Engineer: The target is a heme-binding protein from Pseudomonadota.

Target sequence: MLILFLVFQTTFAAPVKPFLTLEMAKKIADVCEKKAKSEGWREVNIAIYDDGGNLKLFRRQDKAFLHSIKIAKLKGHTSAGLPRTTRDLGELNYKSGDRPLGIEEVPGFVIFPGGVPIITNDGYQIGGVGVSGATGDQDEECAKVGITAISSMLN

Starting minibinder: SRERRRWYRELRSGVPPEDRPFVDYMFSLFRESDDLFEHYYYRYRYYRRRGYSAEEVLRILLRQMRRHFPDLYEEYRRWR

Backbone model:
């Protein structure tokens, strides 16, 4: 008579921190790209970074301005490292009046619109989106509509 | 825009002839990038309000481009 011995192991998994998945990044880029096309905006570059400051996804629309590649990357990297849009950083930098805070002199930082942090509903930052190639307002809207499209995944 | 064209004329006429190729290069970028326009226009206005001449500000902007956007600086060197 063979007795099968079943061992039940209970383990407590360590808390899993939220992180930016590739599926999230692809959805952001798809929605931003579709928005830019449907509105007839100038072609954009889309750069999405995780909370470690690593590039997660880069997408260039055909004919997007060459120098906007680096700018989109700078916007995404800046907004992945701070829970502020690159617009808000620009306002902060010049808010002191006579003397800017010098944020724009830090290598790897930019302070003009089109960088948006990716923040979970619980307030945890998991990355940032940078968009460049259209106007600053259009770039920022592209990033925001993309992030809104993954809202159900940000729990 | 009218403001962009006004700035181009003012800056170009306000600097020595040897500096005009850089002005022309900058404005070629501004036709393609609002980001670069806003970046340099805001900095230009900041320094001008503090009493720097157009030529002094242009030298500052070129130095900053070389440091922060070295690919643009290298393109300018080939462009001129």

Analyst: All the structures and outcomes here are computed predictions, not measurements.

Engineer: What does Asp35Asn do? The binder's Asp35 forms a salt bridge with target Lys75, hydrogen-bonds to Ser132 and rests against Ile71 and Phe112, close to the like-charged Asp139.

Analyst: It ranks worse, with no reliable binding pose. Asparagine is similar in size but neutral, so pairing with Lys75 probably matters more than relieving repulsion from Asp139.

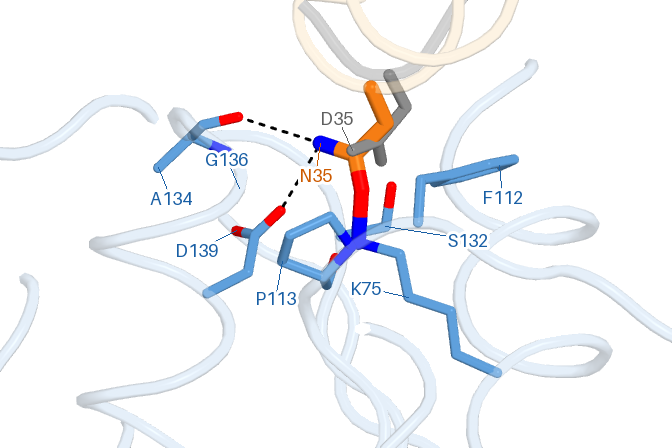
Asp35Asn near target Lys75, Ser132 and Asp139, with the old side chain gray, the new one orange and target residues blue. The close-ups each come from a single predicted structure, whose polar contacts are dashed; a bond that most other predictions lack is treated as absent in the text.

Engineer: And Tyr42Phe? The binder's Tyr42 has no consistent contact with the target.

Analyst: Predicted affinity is essentially unchanged. Phe42 only grazes target Tyr94, and the hydroxyl seems dispensable. The starting design remains the parent.

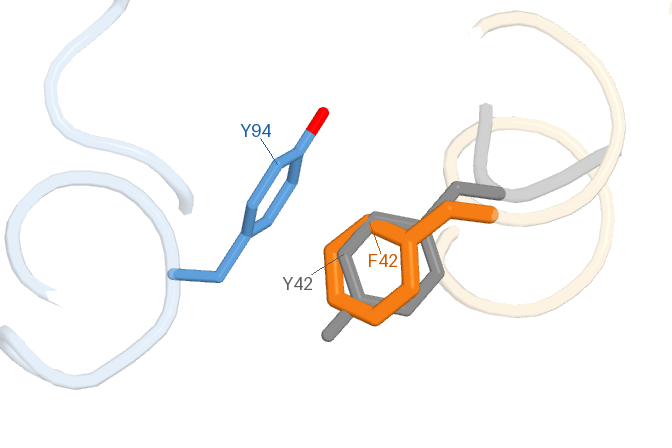
Tyr42Phe beside target Tyr94.

Engineer: What about Pro70Trp + Leu72Tyr? Pro70 brushes target Lys70, and Leu72 lies against target His67.

Analyst: Predicted affinity falls sharply, and the pose becomes uncertain. The larger rings may crowd the site, or losing proline may disturb the local fold, but the mutations can't be separated.

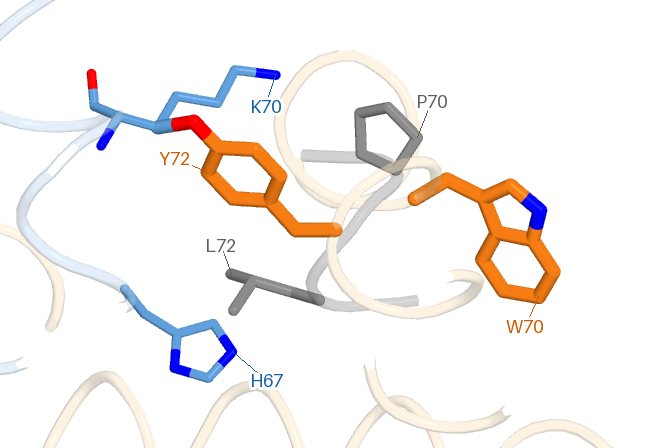
Pro70Trp + Leu72Tyr with target His67 and Lys70.

Engineer: How does Tyr42Gln + Tyr46Phe fare? Tyr42 has no stable partner, while Tyr46 touches target Pro100 and hydrogen-bonds to the backbone of Asp98.

Analyst: This variant is predicted to improve binding and becomes the parent. Gln42 meets target Tyr94, and Phe46 nestles against Tyr94, Asp98, Arg99 and Pro100. The binder's Asp34 also gains a hydrogen bond to the target's Gly136 backbone. Broader packing plausibly outweighs the lost bond to Asp98, though neither mutation earns the credit alone.

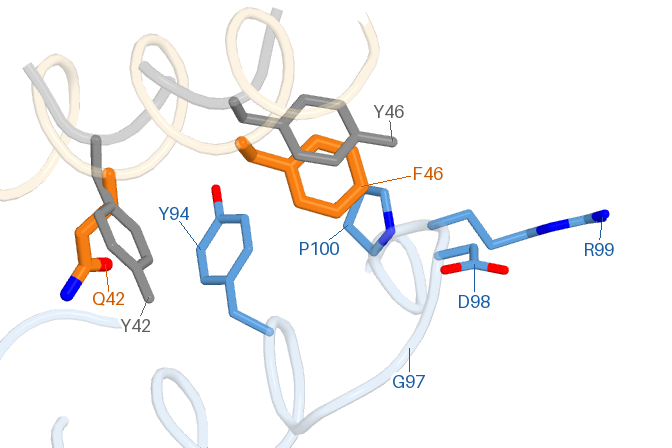
Tyr42Gln + Tyr46Phe by target Tyr94, Asp98, Arg99 and Pro100.

Engineer: What happens with Glu32Gly? Glu32 holds target Arg42 through a salt bridge and a backbone hydrogen bond, and leans on Phe65.

Analyst: Predicted affinity falls. Gly32 only skims those residues, and the pose shifts. The binder's Asp34 and Asp35 bond to target Gly133, but their respective contacts with Gly136 and Ile71 disappear. The glutamate appears to anchor this end.

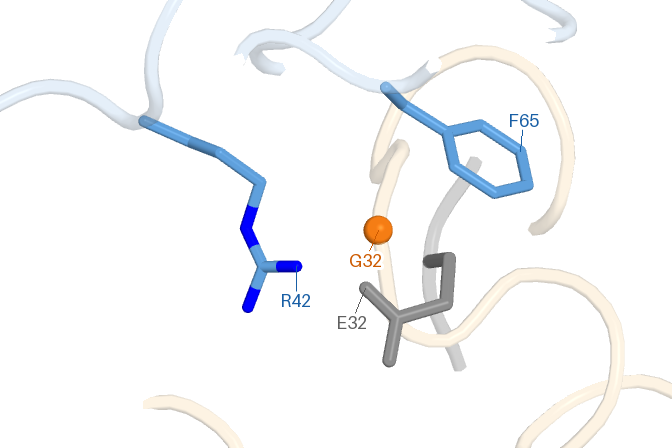
Glu32Gly with target Arg42 and Phe65.

Engineer: And His39Asn, where the histidine sits against target Phe112?

Analyst: It ranks about level with the parent and isn't kept. Asn39 still reaches Phe112, so a ring seems unnecessary. The binder's Arg43 also loses its salt bridges to target Glu104 and Glu105, at no evident net cost.

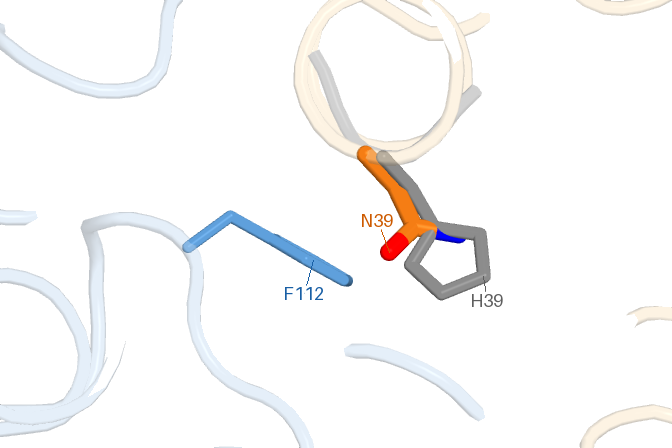
His39Asn against target Phe112.

Engineer: What does Glu32Trp do to the site where glutamate meets target Arg42 and Phe65?

Analyst: It is predicted to impair binding severely, and no dependable pose emerges. Tryptophan can't form the salt bridge, and its bulk may be hard to accommodate.

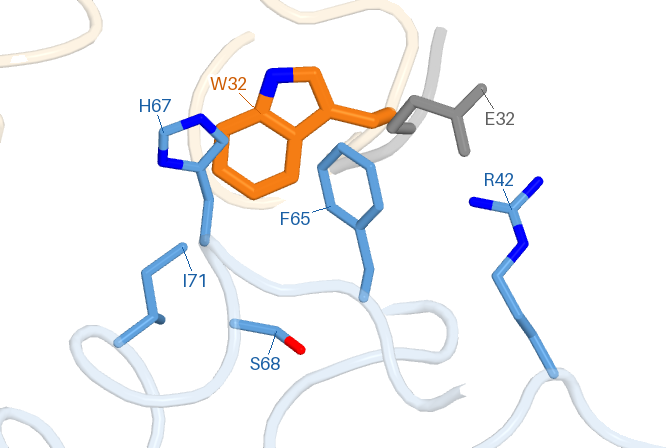
Glu32Trp among target Arg42, Phe65 and His67.

Engineer: How about Glu32Ser + Phe46Trp? Glu32 pairs with target Arg42, and Phe46 contacts Tyr94 and the loop from Asp98 to Pro100.

Analyst: The pair ranks worse. Ser32 keeps the backbone bond and the Phe65 contact, and Trp46 touches the same residues as phenylalanine. The salt bridge is gone, as is the bond from binder Asp34 to target Gly136. Lost charge fits the other results at position 32, but Trp46 could contribute.

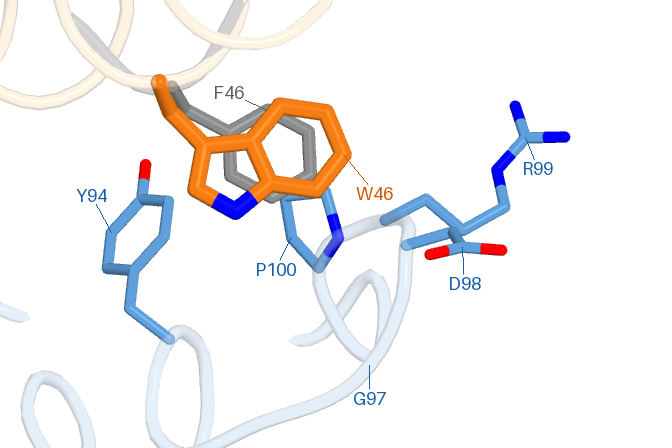
Phe46Trp with target Tyr94, Asp98, Arg99 and Pro100.

Engineer: And Glu38Ile + Arg67Trp? Glu38 just reaches target Phe112, and the binder's Arg67 has a salt bridge to target Glu105.

Analyst: Predicted affinity drops steeply, with no trustworthy pose. Losing the charge that complements Glu105 is one possible cause, although Ile38 can't be ruled out.

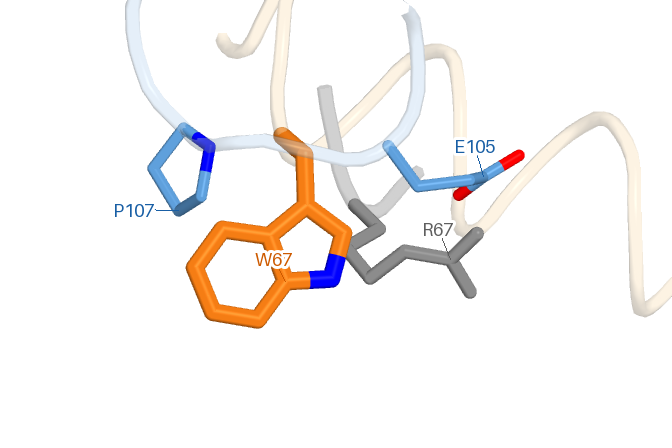
Arg67Trp, overlaid on the parent's pose, near target Glu105 and Pro107.

Engineer: What of Leu72Met, at the leucine touching target His67?

Analyst: Predicted affinity holds about steady, so the parent stays. Met72 keeps the contact, suggesting that either medium-sized nonpolar side chain serves.

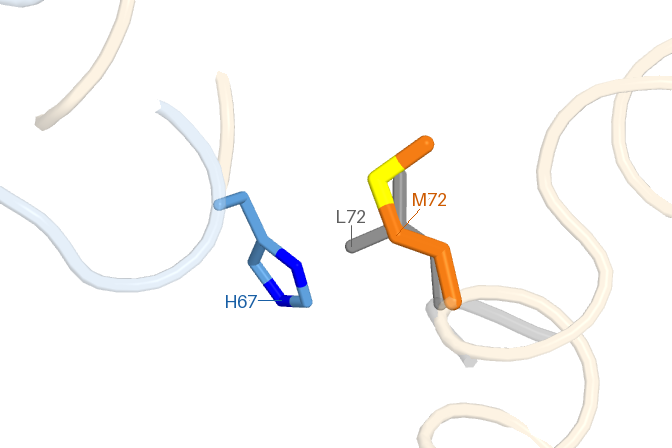
Leu72Met beside target His67.

Engineer: How does Ser33Phe + Glu75Asn do? Ser33 adjoins target Phe65, and the binder's Glu75 hydrogen-bonds to target His67.

Analyst: It ranks far worse, and the binder's placement is unresolved. A large ring may not fit where the loop serine sits, but the second mutation clouds that reading.

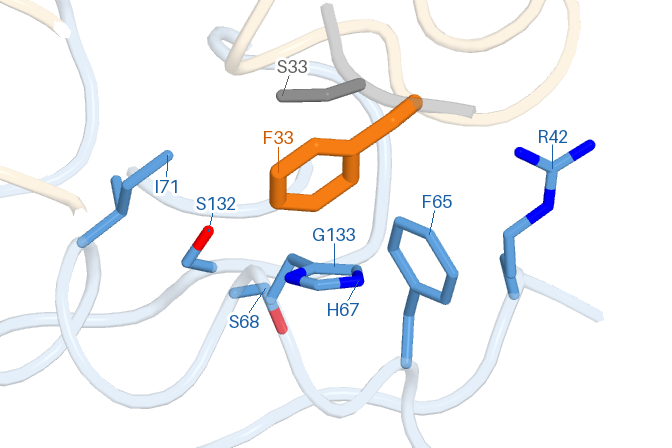
Ser33Phe near target Arg42, Phe65, His67 and Ile71.

Engineer: And Leu29Ala + Arg67Leu? Leu29 lightly contacts target Phe65 and His67, while Arg67 pairs with target Glu105.

Analyst: Together they are predicted to impair binding greatly, leaving no credible pose. Both variants lacking Arg67 fare this way, which hints that its charge matters. Each has another mutation, though, and Ala29 could loosen the binder's own packing.

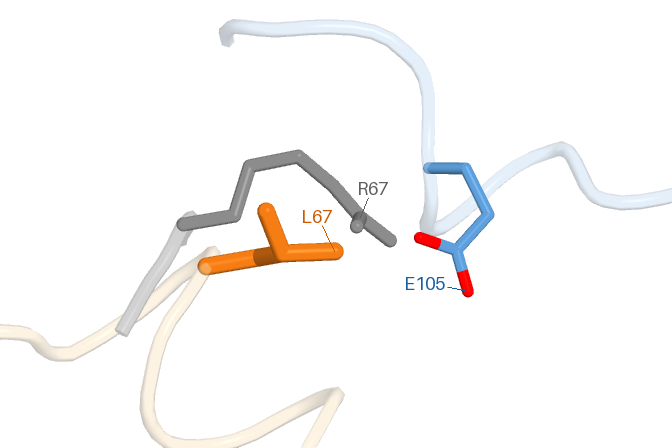
Arg67Leu beside target Glu105.

Engineer: What comes of Asp35Val + Glu75Asn? Asp35 engages target Lys75, Ser132, Ile71 and Phe112, and Glu75 bonds to target His67.

Analyst: Predicted affinity falls. Asn75 still bonds to His67, but Val35 retains only Phe112. New contacts from binder Arg43 and Phe69 don't compensate. As with Asp35Asn, the missing carboxylate is the likely cause, though it isn't isolated here.

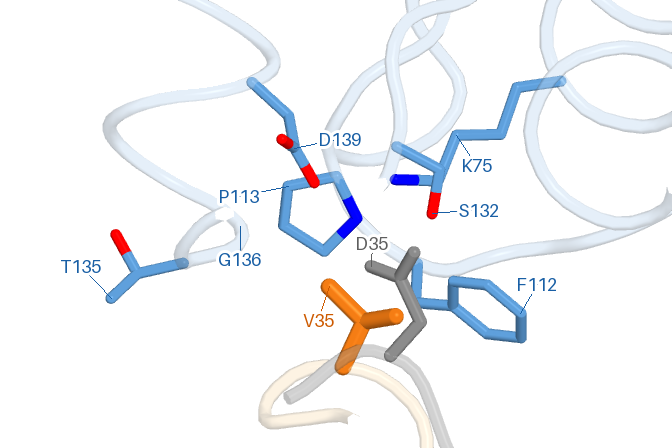
Asp35Val with target Lys75, Phe112, Ser132 and Asp139.

Engineer: What about Arg43Met? Arg43 lies against target Tyr94 and Glu104, with salt bridges to Glu104 and Glu105.

Analyst: Predicted affinity rises substantially, making this the new parent. Met43 merely grazes Tyr94, and the binder's His68 loses a hydrogen bond to the target's Glu104 backbone, so the contacts don't explain the gain. Perhaps arginine pays more for shedding water here than its salt bridges return.

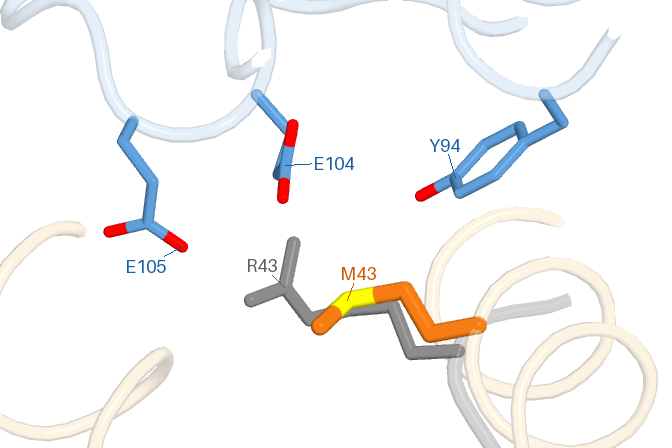
Arg43Met near target Tyr94, Glu104 and Glu105.

Engineer: And Glu32Tyr + Asp71Asn? Both of these binder acids form salt bridges, Glu32 with target Arg42 and Asp71 with target Lys70.

Analyst: The variant ranks worse than the parent. Tyr32 preserves the backbone bond and the Phe65 contact, while Asn71 finds no lasting partner. Both salt bridges vanish, and either loss could be responsible.

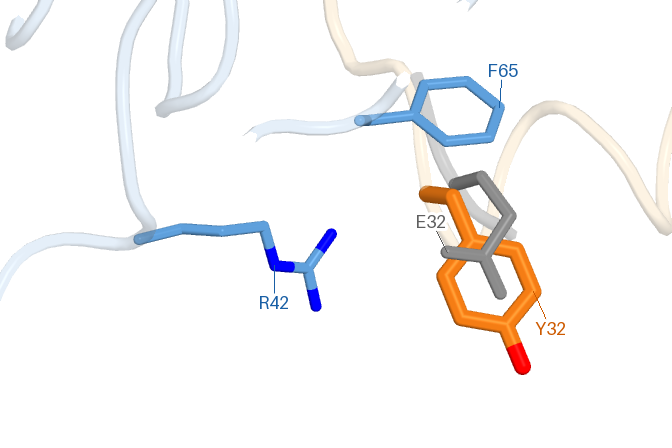
Glu32Tyr with target Arg42 and Phe65.

Engineer: How does His39Asn + Gln64His fare? His39 touches target Phe112, and Gln64 hydrogen-bonds to the backbone of target Glu104.

Analyst: It is predicted to improve binding and is carried forward. Both new residues keep those contacts, and the binder's Gln42 gains a hydrogen bond to the target's Ile111 backbone, which may help. His39Asn alone made little difference on an earlier parent, so His64 or the combination may be responsible.

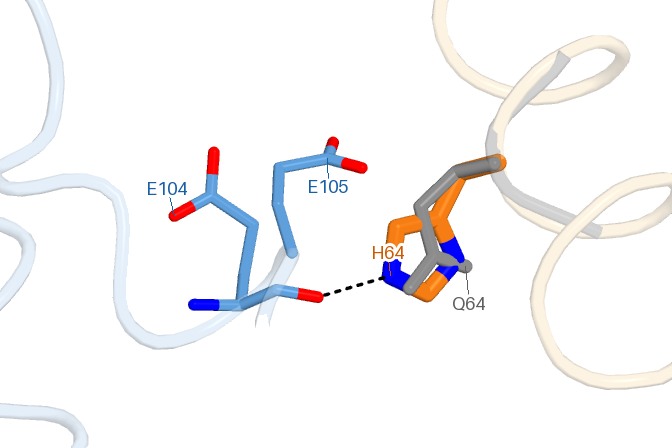
Gln64His beside target Glu104 and Glu105.

Engineer: Which design is best overall?

Analyst: That last variant, carrying His39Asn + Tyr42Gln + Arg43Met + Tyr46Phe + Gln64His. It ranks far better than the start, and its interface is confidently predicted.

Final sequence: SRERRRWYRELRSGVPPEDRPFVDYMFSLFRESDDLFENYYQMYRFYRRRGYSAEEVLRILLRHMRRHFPDLYEEYRRWR

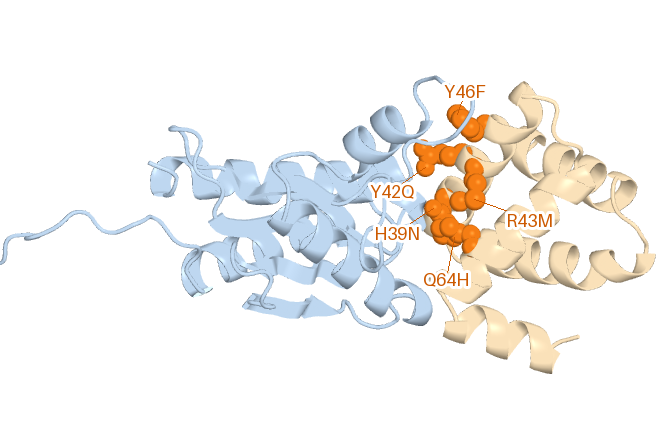
The final complex, with the target pale blue, the binder pale orange and side chains that differ from the start as orange spheres.

Engineer: So what does this target want from a binder?

Analyst: The predictions favor acidic side chains at binder positions 32 and 35, facing target Arg42 and Lys75. With less certainty, they favor keeping Arg67 opposite target Glu105 and Asp71 opposite target Lys70.

Around target Tyr94 and its neighboring loop, they favor uncharged binder residues: methionine at 43, and glutamine at 42 together with phenylalanine at 46. Asn39 against target Phe112 and His64 by target Glu104 do well as a pair, and binder position 72 accepts leucine or methionine.

They disfavor removing the acids at 32 and 35. Large rings at binder positions 33, 67, 70 and 72 also look risky, though these appear only in paired mutations. Finally, a salt bridge isn't automatically worth keeping, since the largest predicted gain comes from replacing Arg43, which forms them with both Glu104 and Glu105 of the target.